# Substitutions in a minibinder against a TlpA family protein

The target was a TlpA disulfide reductase family protein from Bacillaceae.

Target sequence: MEQTPSFCLKKYRTDESICLTDYKEKPVLIHLWVAWCPDCIREIPLIEQFHRSISSDDFVILTVNVTGREGTTEQRDKFIKNLSLSVPVLIDEGTTVYDQFGCQSVPTTILLDRKHNIIETYTDRNRFQDILSGISKQLAIRKA

Starting binder sequence: HDSESSPSIRFLLFLLREMLDEFQEEEKDSSEGNEEQLEIIELLQQLIDAIENGEDEEAVEELFEKLLERIKDFGNFFLLAYIFRRFMRQ

Here is the predicted structure of the unmutated complex.
Amino acid sequence: MEQTPSFCLKKYRTDESICLTDYKEKPVLIHLWVAWCPDCIREIPLIEQFHRSISSDDFVILTVNVTGREGTTEQRDKFIKNLSLSVPVLIDEGTTVYDQFGCQSVPTTILLDRKHNIIETYTDRNRFQDILSGISKQLAIRKA
Amino acid sequence: HDSESSPSIRFLLFLLREMLDEFQEEEKDSSEGNEEQLEIIELLQQLIDAIENGEDEEAVEELFEKLLERIKDFGNFFLLAYIFRRFMRQ
């Protein structure tokens, strides 16, 4: 019934592409963001902390910079440079992946289960705690 | 100094503080005395203090196990247990 979009995007300032299908059988969190958005700026460091605290074998975290909704590339580039992120930063092709997942705002965070079905979509109407609860449930399924 | 903790320690404290805030808000909204919620609040405060003060691992682990027993049905239980396990493994 619901078909989950698939994608391959290049990592920021590399020749490497990451495809969603590279992470089969792992739950995935996809965070779509732009550098001018205050909520995005607040959430990215929290996502980075979570990424550093969990094994990528157990849970995959990807961020997608929605290039087609960015203000300036200078602002984005400065933000990424200043944070020294270890979480993957993927560059959307305009708004291609953003549109495929039906996003209507930034930030949008999408939680996929191990089969990559969309479990939940979080927006600025949600708190970060809501995202954490969704993550916790996916970790519970792995252990169950 | 010793305030530079590993990412796992920093995220664990973040989770504990968020949980503490949530239980404190729920306790304030309840018209009934909720002894179990108050006990969870106290355990959370003790655990946060123990981690921040660098108390020995055995004391921290005992507090955490007591907390986990009381929050089995709380939505963040599995994430908290996962992060704590990684913290305790060094």
């Amino acid at each position: 019934m619901e078909q989950t979009p698939s994608f391959c995007l290049k990592k920021y300032r590399t020749d490497e592409s990451i495809c969603l299908t590279d992470y089969k059988e792992k739950p995935v969190l996809i965070h779509l963001w732009v550098a001018w958005c205050p909520d995005c700026i607040r959430e990215i460091p929290l996502i980075e902390q979570f990424h550093r605290s969990i094994s990528s074998d157990d849970f995959v975290i990807l961020t997608v910079n929605v290039t087609g909704r960015e203000g300036t590339t200078e602002q984005r580039d400065k933000f990424i440079k200043n944070l020294s992120l270890s979480v993957p930063v993927l560059i959307d092709e305009g708004t291609t992946v953003y549109d495929q997942f039906g996003c209507q705002s930034v930030p949008t965070t999408i939680l996929l289960d191990r089969k990559h079905n969309i479990i939940e979509t979080y927006t600025d109407r949600n708190r970060f705690q809501d995202i954490l609860s969704g993550i916790s449930k996916q970790l519970a399924i792995r252990k169950a | 100094h010793d305030s530079e903790s590993s990412p796992s320690i920093r995220f664990l404290l973040f989770l504990l503080r968020e949980m503490l805030d949530e239980f404190q808000e729920e306790e304030k909204d309840s018209s009934e005395g909720n002894e179990e919620q108050l006990e969870i609040i106290e355990l959370l405060q003790q655990l946060i203090d123990a981690i921040e003060n660098g108390e020995d691992e055995e004391a921290v682990e005992e507090l955490f196990e007591k907390l986990l027993e009381r929050i089995k049905d709380f939505g963040n239980f599995f994430l908290l247990a996962y992060i704590f396990r990684r913290f305790m493994r060094q």

All structures and binding outcomes described here were computed, not measured.

(1) Binder leucine 79, in helix 4, was changed to arginine. The leucine lay against target Leu132, Ser136 and Leu139. Predicted affinity fell sharply relative to the starting design, which remained the baseline. The variant could not be placed reliably on the target, probably because this largely nonpolar site could not accommodate a long, charged side chain.

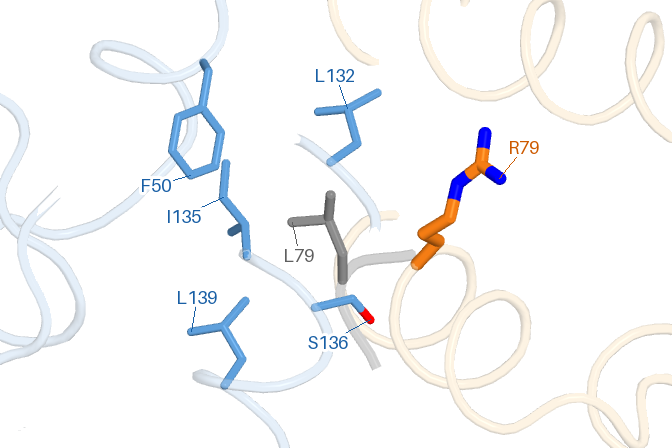
Leucine 79 to arginine, overlaid on the earlier design's pose, with the old side chain gray, the new one orange and target Phe50, Leu132, Ile135, Ser136 and Leu139 blue. The close-ups each come from a single predicted structure, whose polar contacts are dashed; the text follows the consensus of the predictions, so the two can differ.

(2) Binder phenylalanine 78, in helix 4, was changed to alanine. It had touched target Ala140 and made a backbone hydrogen bond to target Ser136. The substitution was predicted to be tolerated, without displacing the baseline. Alanine kept both interactions, suggesting that the ring added little.

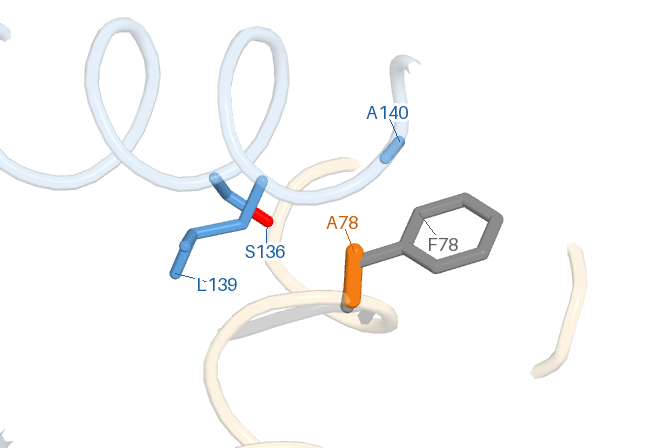
Phenylalanine 78 to alanine, with target Ser136, Leu139 and Ala140.

(3) Binder glycine 75, in the loop before helix 4, was changed to proline. Its backbone had hydrogen-bonded to target Ser136. The variant ranked better and became the baseline. That bond persisted, and a salt bridge appeared between binder Glu22 and target Arg127. Proline restricts backbone motion and may have steadied the loop in its bound shape.

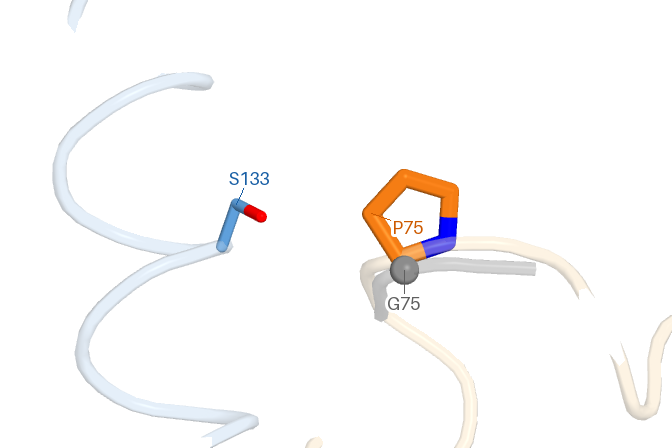
Glycine 75 to proline, with target Ser133.

(4) In binder helix 1, glutamate 18 was changed to methionine and glutamate 22 to lysine. Glu18 had hydrogen-bonded to target Gln129, while Glu22 paired with target Arg127. Predicted affinity was essentially unchanged, and the baseline stood. Met18 lay against target Gln129 and Leu132, binder Asn76 gained a hydrogen bond to target Ser133, and Lys22 made no lasting contact. The new interactions may have offset the lost salt bridge.

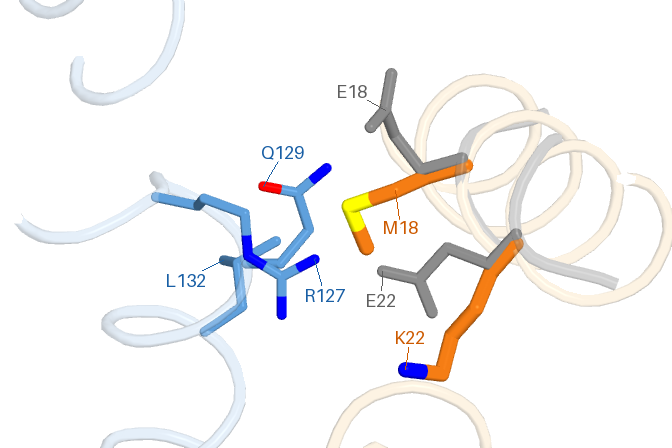
Glutamate 18 to methionine and glutamate 22 to lysine, with target Arg127, Gln129 and Leu132.

(5) Binder proline 7, in helix 1, was changed to serine, and isoleucine 83, in helix 4, to asparagine. Pro7 had touched target Arg52 and made a backbone hydrogen bond to target Ser53, on which Ile83 rested. The variant was predicted to bind worse and was dropped. Ser7 retained the Arg52 contact but not the bond, while Asn83 hydrogen-bonded to target Ser53. That bond may not have repaid the loss of nonpolar packing, although neither substitution was tested alone.

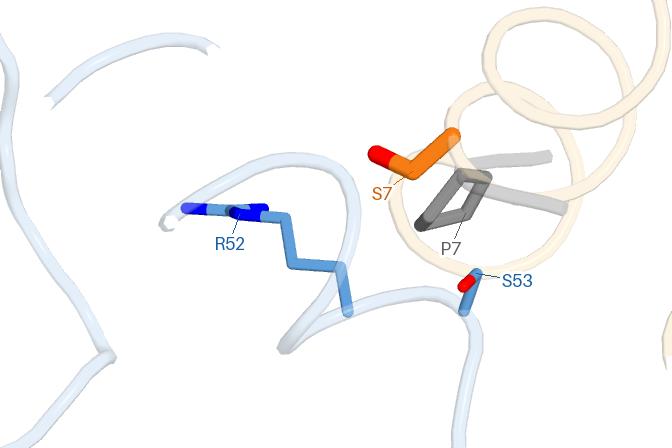
Proline 7 to serine, with target Arg52 and Ser53.

(6) Binder glutamate 18 was changed to methionine, and asparagine 76, in helix 4, to leucine. Both had hydrogen-bonded to target Gln129, and Asn76 also to the backbone of target Ser133. Predicted affinity rose, and both substitutions entered the baseline. Met18 met target Gln129 and Leu132, and Leu76 met target Leu132 and Ser133. Covering Leu132 with nonpolar side chains was probably worth more than the hydrogen bonds, but the share of each substitution was unresolved.

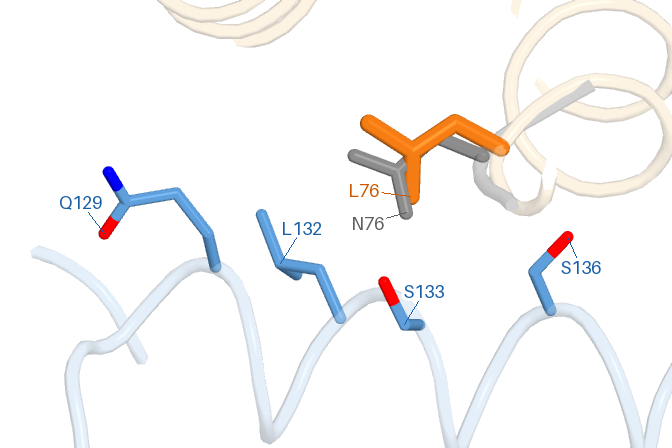
Asparagine 76 to leucine, with target Gln129, Leu132, Ser133 and Ser136.

(7) Binder leucine 15, in helix 1, and phenylalanine 78 were both changed to tryptophan. Leu15 had only grazed target Leu132, and Phe78 contacted target Ser136 and Ala140. The calculation strongly disfavored the pair, which was discarded. Trp15 reached target Phe50, Ser53, Phe128 and Leu132, hydrogen-bonding to Ser53, and Trp78 added target Lys143. Binder Phe11, however, lost target Phe50 and Ser53 and gained Arg52, suggesting that the bulky Trp15 crowded it out of its site.

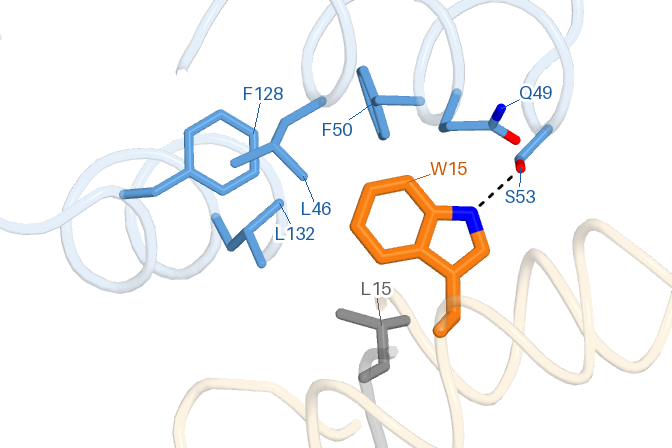
Leucine 15 to tryptophan, with target residues including Phe50, Ser53, Phe128 and Leu132.

(8) Binder arginine 10, which brushed target Gln49 from helix 1, was changed to phenylalanine. The variant ranked level with the baseline and was not adopted. The ring made equally marginal contact, apparently finding no nonpolar surface to cover.

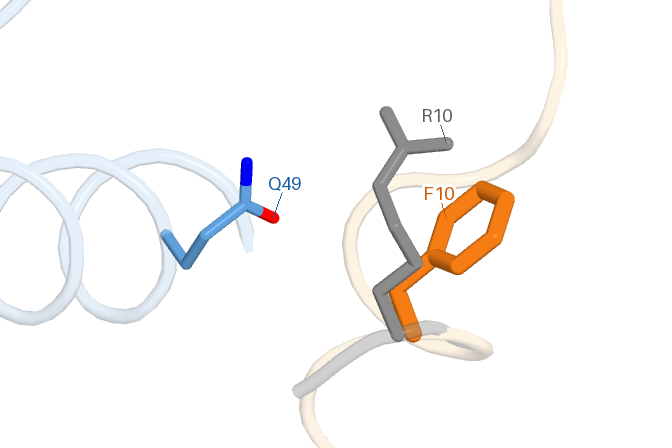
Arginine 10 to phenylalanine, with target Gln49.

(9) Binder arginine 10, at the fringe of target Gln49, was next changed to glutamine. Predicted affinity held steady, as did the baseline. Glutamine also scarcely reached Gln49. With charged, aromatic and neutral polar residues faring alike, this side chain appeared peripheral.

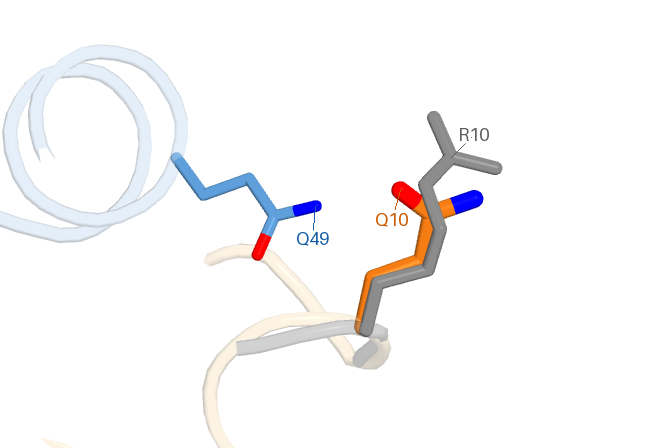
Arginine 10 to glutamine, with target Gln49.

(10) Binder leucine 15 was changed to threonine and proline 75 to methionine. Leu15 had lightly touched target Leu132, and the Pro75 backbone bonded to target Ser136. The variant ranked far worse and was set aside. Both contacts survived, and the loss of binder Ile83 packing against target Ser53 hardly explained so large an effect. A looser loop or threonine's poorer fit to a helix may have contributed.

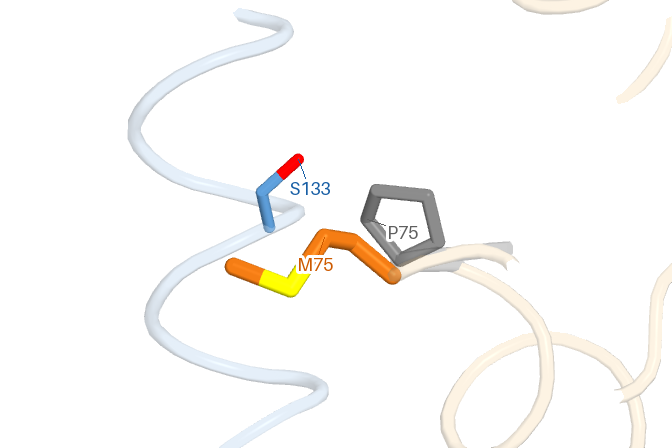
Proline 75 to methionine, with target Ser133.

(11) In binder helix 1, phenylalanine 11 was changed to methionine and phenylalanine 14 to leucine. Phe11 had covered target Gln49, Phe50 and Ser53, and Phe14 target Leu46 and Phe128. The pair was predicted to be tolerated but was not retained. Met11 contacted target Phe50, Ser53 and Leu132, Leu14 merely skimmed target Gln49 and Phe128, and binder Arg86 settled against target Ser53. Flexible, nonpolar methionine may have compensated for the reduced packing at position 14.

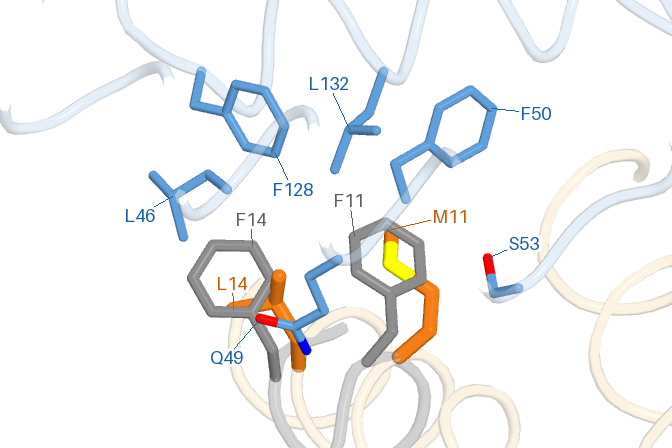
Phenylalanine 11 to methionine and phenylalanine 14 to leucine, with target Leu46, Gln49, Phe50, Ser53, Phe128 and Leu132.

(12) Binder phenylalanine 78, in contact with target Ser136 and Ala140, was changed to methionine. The calculation showed no clear preference, so the baseline was kept. Methionine preserved both interactions, as alanine had, consistent with a position that contributed mainly through its backbone.

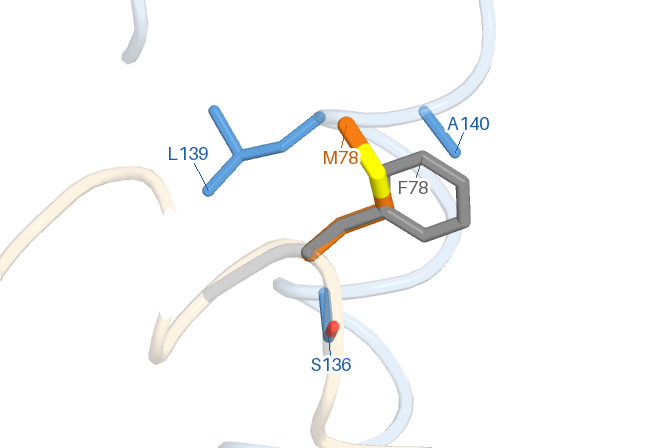
Phenylalanine 78 to methionine, with target Ser136, Leu139 and Ala140.

(13) Binder phenylalanine 11 was changed to leucine and leucine 79 to glutamate. Phe11 had rested on target Gln49, Phe50 and Ser53, and Leu79 on target Leu132, Ser136 and Leu139. The variant was predicted to bind far worse and was discarded. No dependable bound arrangement emerged. As in variant 1, a charge among the target's leucines was the likely cause, though a contribution from Leu11 could not be excluded.

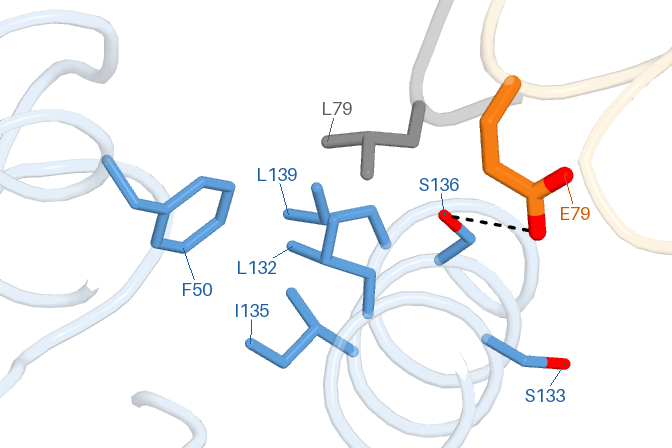
Leucine 79 to glutamate, with target residues including Phe50, Leu132, Ile135, Ser136 and Leu139.

(14) Binder arginine 86, in helix 4, was changed to serine. It had hydrogen-bonded to the backbone of target Ser53 and lain along target Ile54 and Ser55. The variant ranked about the same, leaving the baseline in place. Ser86 only grazed target Ser53, to which binder Pro7 regained its backbone hydrogen bond. The arginine's contacts were apparently either minor or compensated.

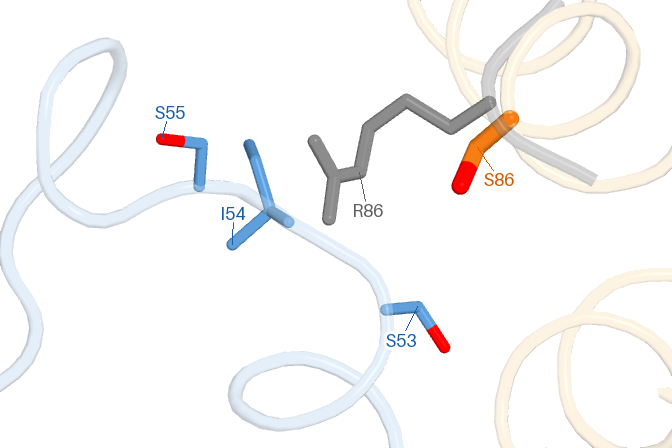
Arginine 86 to serine, with target Ser53, Ile54 and Ser55.

(15) Binder proline 7, which sat against target Arg52, was changed to glutamate. The substitution was predicted to be neutral and was not carried forward. Glu7 touched Arg52 without forming a salt bridge, which may explain why the complementary charge brought no gain.

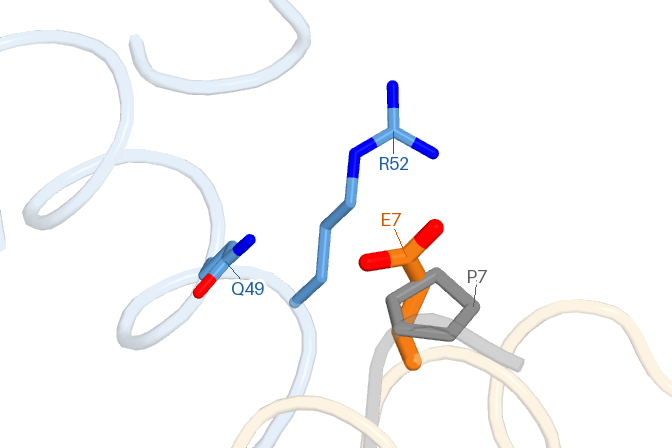
Proline 7 to glutamate, with target Gln49 and Arg52.

(16) In binder helix 4, leucine 76 was changed to glycine and isoleucine 83 to threonine. Leu76 had covered target Leu132 and Ser133, and Ile83 touched target Ser53. Predicted affinity fell steeply, and the baseline stood. Gly76 made only glancing contact with target Ser136, and Thr83 had no persistent partner. Lost nonpolar packing at either site, perhaps compounded by glycine weakening the helix, was the probable reason.

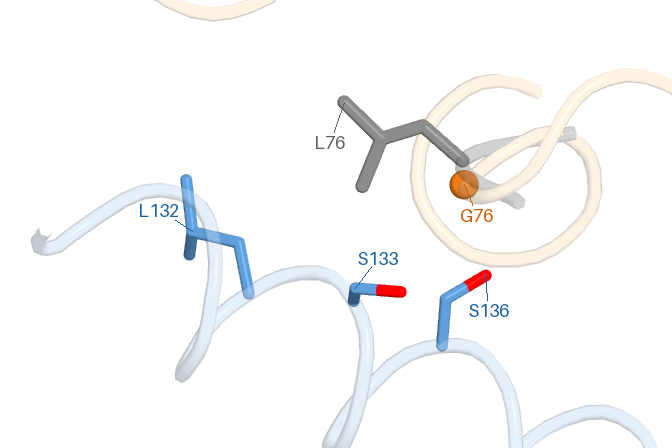
Leucine 76 to glycine, with target Leu132, Ser133 and Ser136.

(17) Binder methionine 18 was changed to glutamine, and tyrosine 82, in helix 4, to lysine. Met18 had touched target Gln129 and Leu132. Tyr82 had nestled against target Ile54, Asp58 and Leu139, hydrogen-bonding to Asp58 and the Ser55 backbone. The pair was predicted to be damaging and was dropped. Gln18 kept only the Gln129 contact, and Lys82 only that with Asp58, now a salt bridge. The ion pair seemingly could not replace the lost packing and hydrogen bonds.

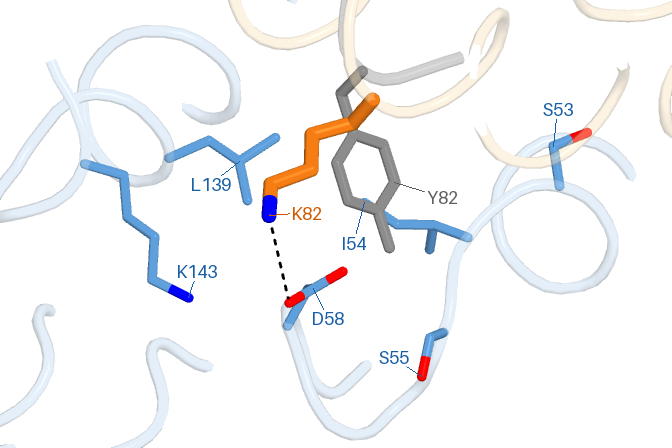
Tyrosine 82 to lysine, with target residues including Ile54, Ser55, Asp58 and Leu139.

(18) Binder serine 8, in helix 1, was changed to isoleucine, and leucine 68, in helix 3, to phenylalanine. Ser8 had just reached target Ser53, and Leu68 had no stable target contact. The variant was favored by the calculation and became the baseline. Ile8 packed against target Ser53, while Phe68 stayed off the interface. Isoleucine's larger nonpolar surface may explain the gain, but Phe68 could also have acted through the binder's fold.

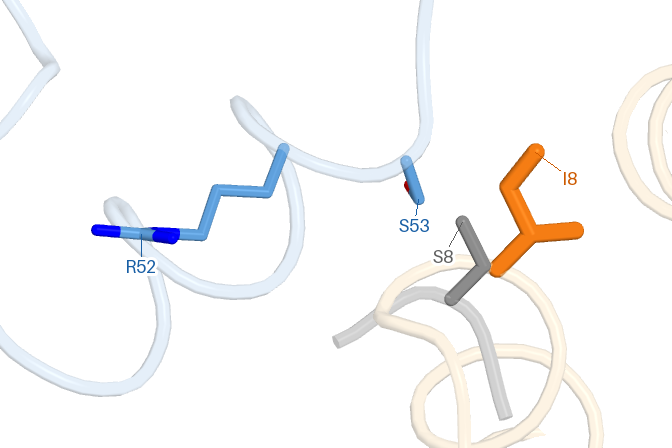
Serine 8 to isoleucine, with target Arg52 and Ser53.

Variant 18 was the best design overall, ranking far better than the start, with a confidently predicted interface. It carried serine 8 to isoleucine, glutamate 18 to methionine, leucine 68 to phenylalanine, glycine 75 to proline and asparagine 76 to leucine.

Final binder sequence: HDSESSPIIRFLLFLLRMMLDEFQEEEKDSSEGNEEQLEIIELLQQLIDAIENGEDEEAVEELFEKLFERIKDFPLFFLLAYIFRRFMRQ

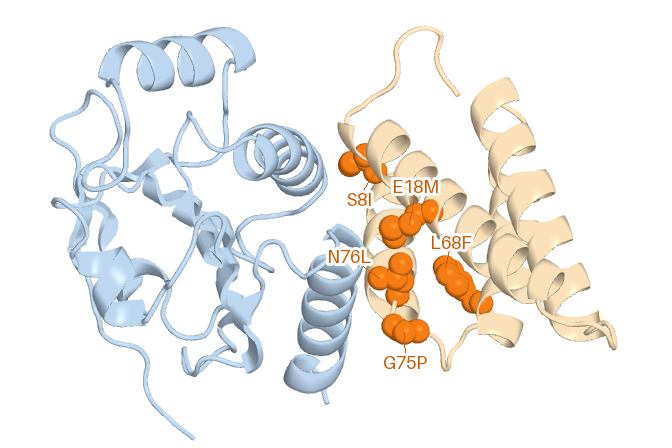
The final complex, with the target pale blue, the binder pale orange and side chains that differ from the start as orange spheres.

Overall, the predictions favored a binder that laid nonpolar side chains from helices 1 and 4 across the target helices bearing Phe50 and Ser53, and Leu132 and Leu139. The clearest preferences in the binder were leucine rather than a charged residue at 79 and proline in the loop at 75. Paired substitutions also supported Met18 and Leu76 over target Leu132, Ile8 and Ile83 against target Ser53, and Tyr82, which combined aromatic packing with hydrogen bonds to target Ser55 and Asp58. Binder positions 11 and 14 accepted either phenylalanines or a methionine and leucine pair, while 10, 78 and 86 tolerated the substitutions made singly, as did position 7.

The calculations argued against charge at binder position 79 and, less conclusively because other substitutions accompanied them, against tryptophan or threonine at 15, methionine at 75, glycine at 76, lysine at 82 and polar residues at 83. New hydrogen bonds, salt bridges or bulk were not favored where they cost existing nonpolar packing.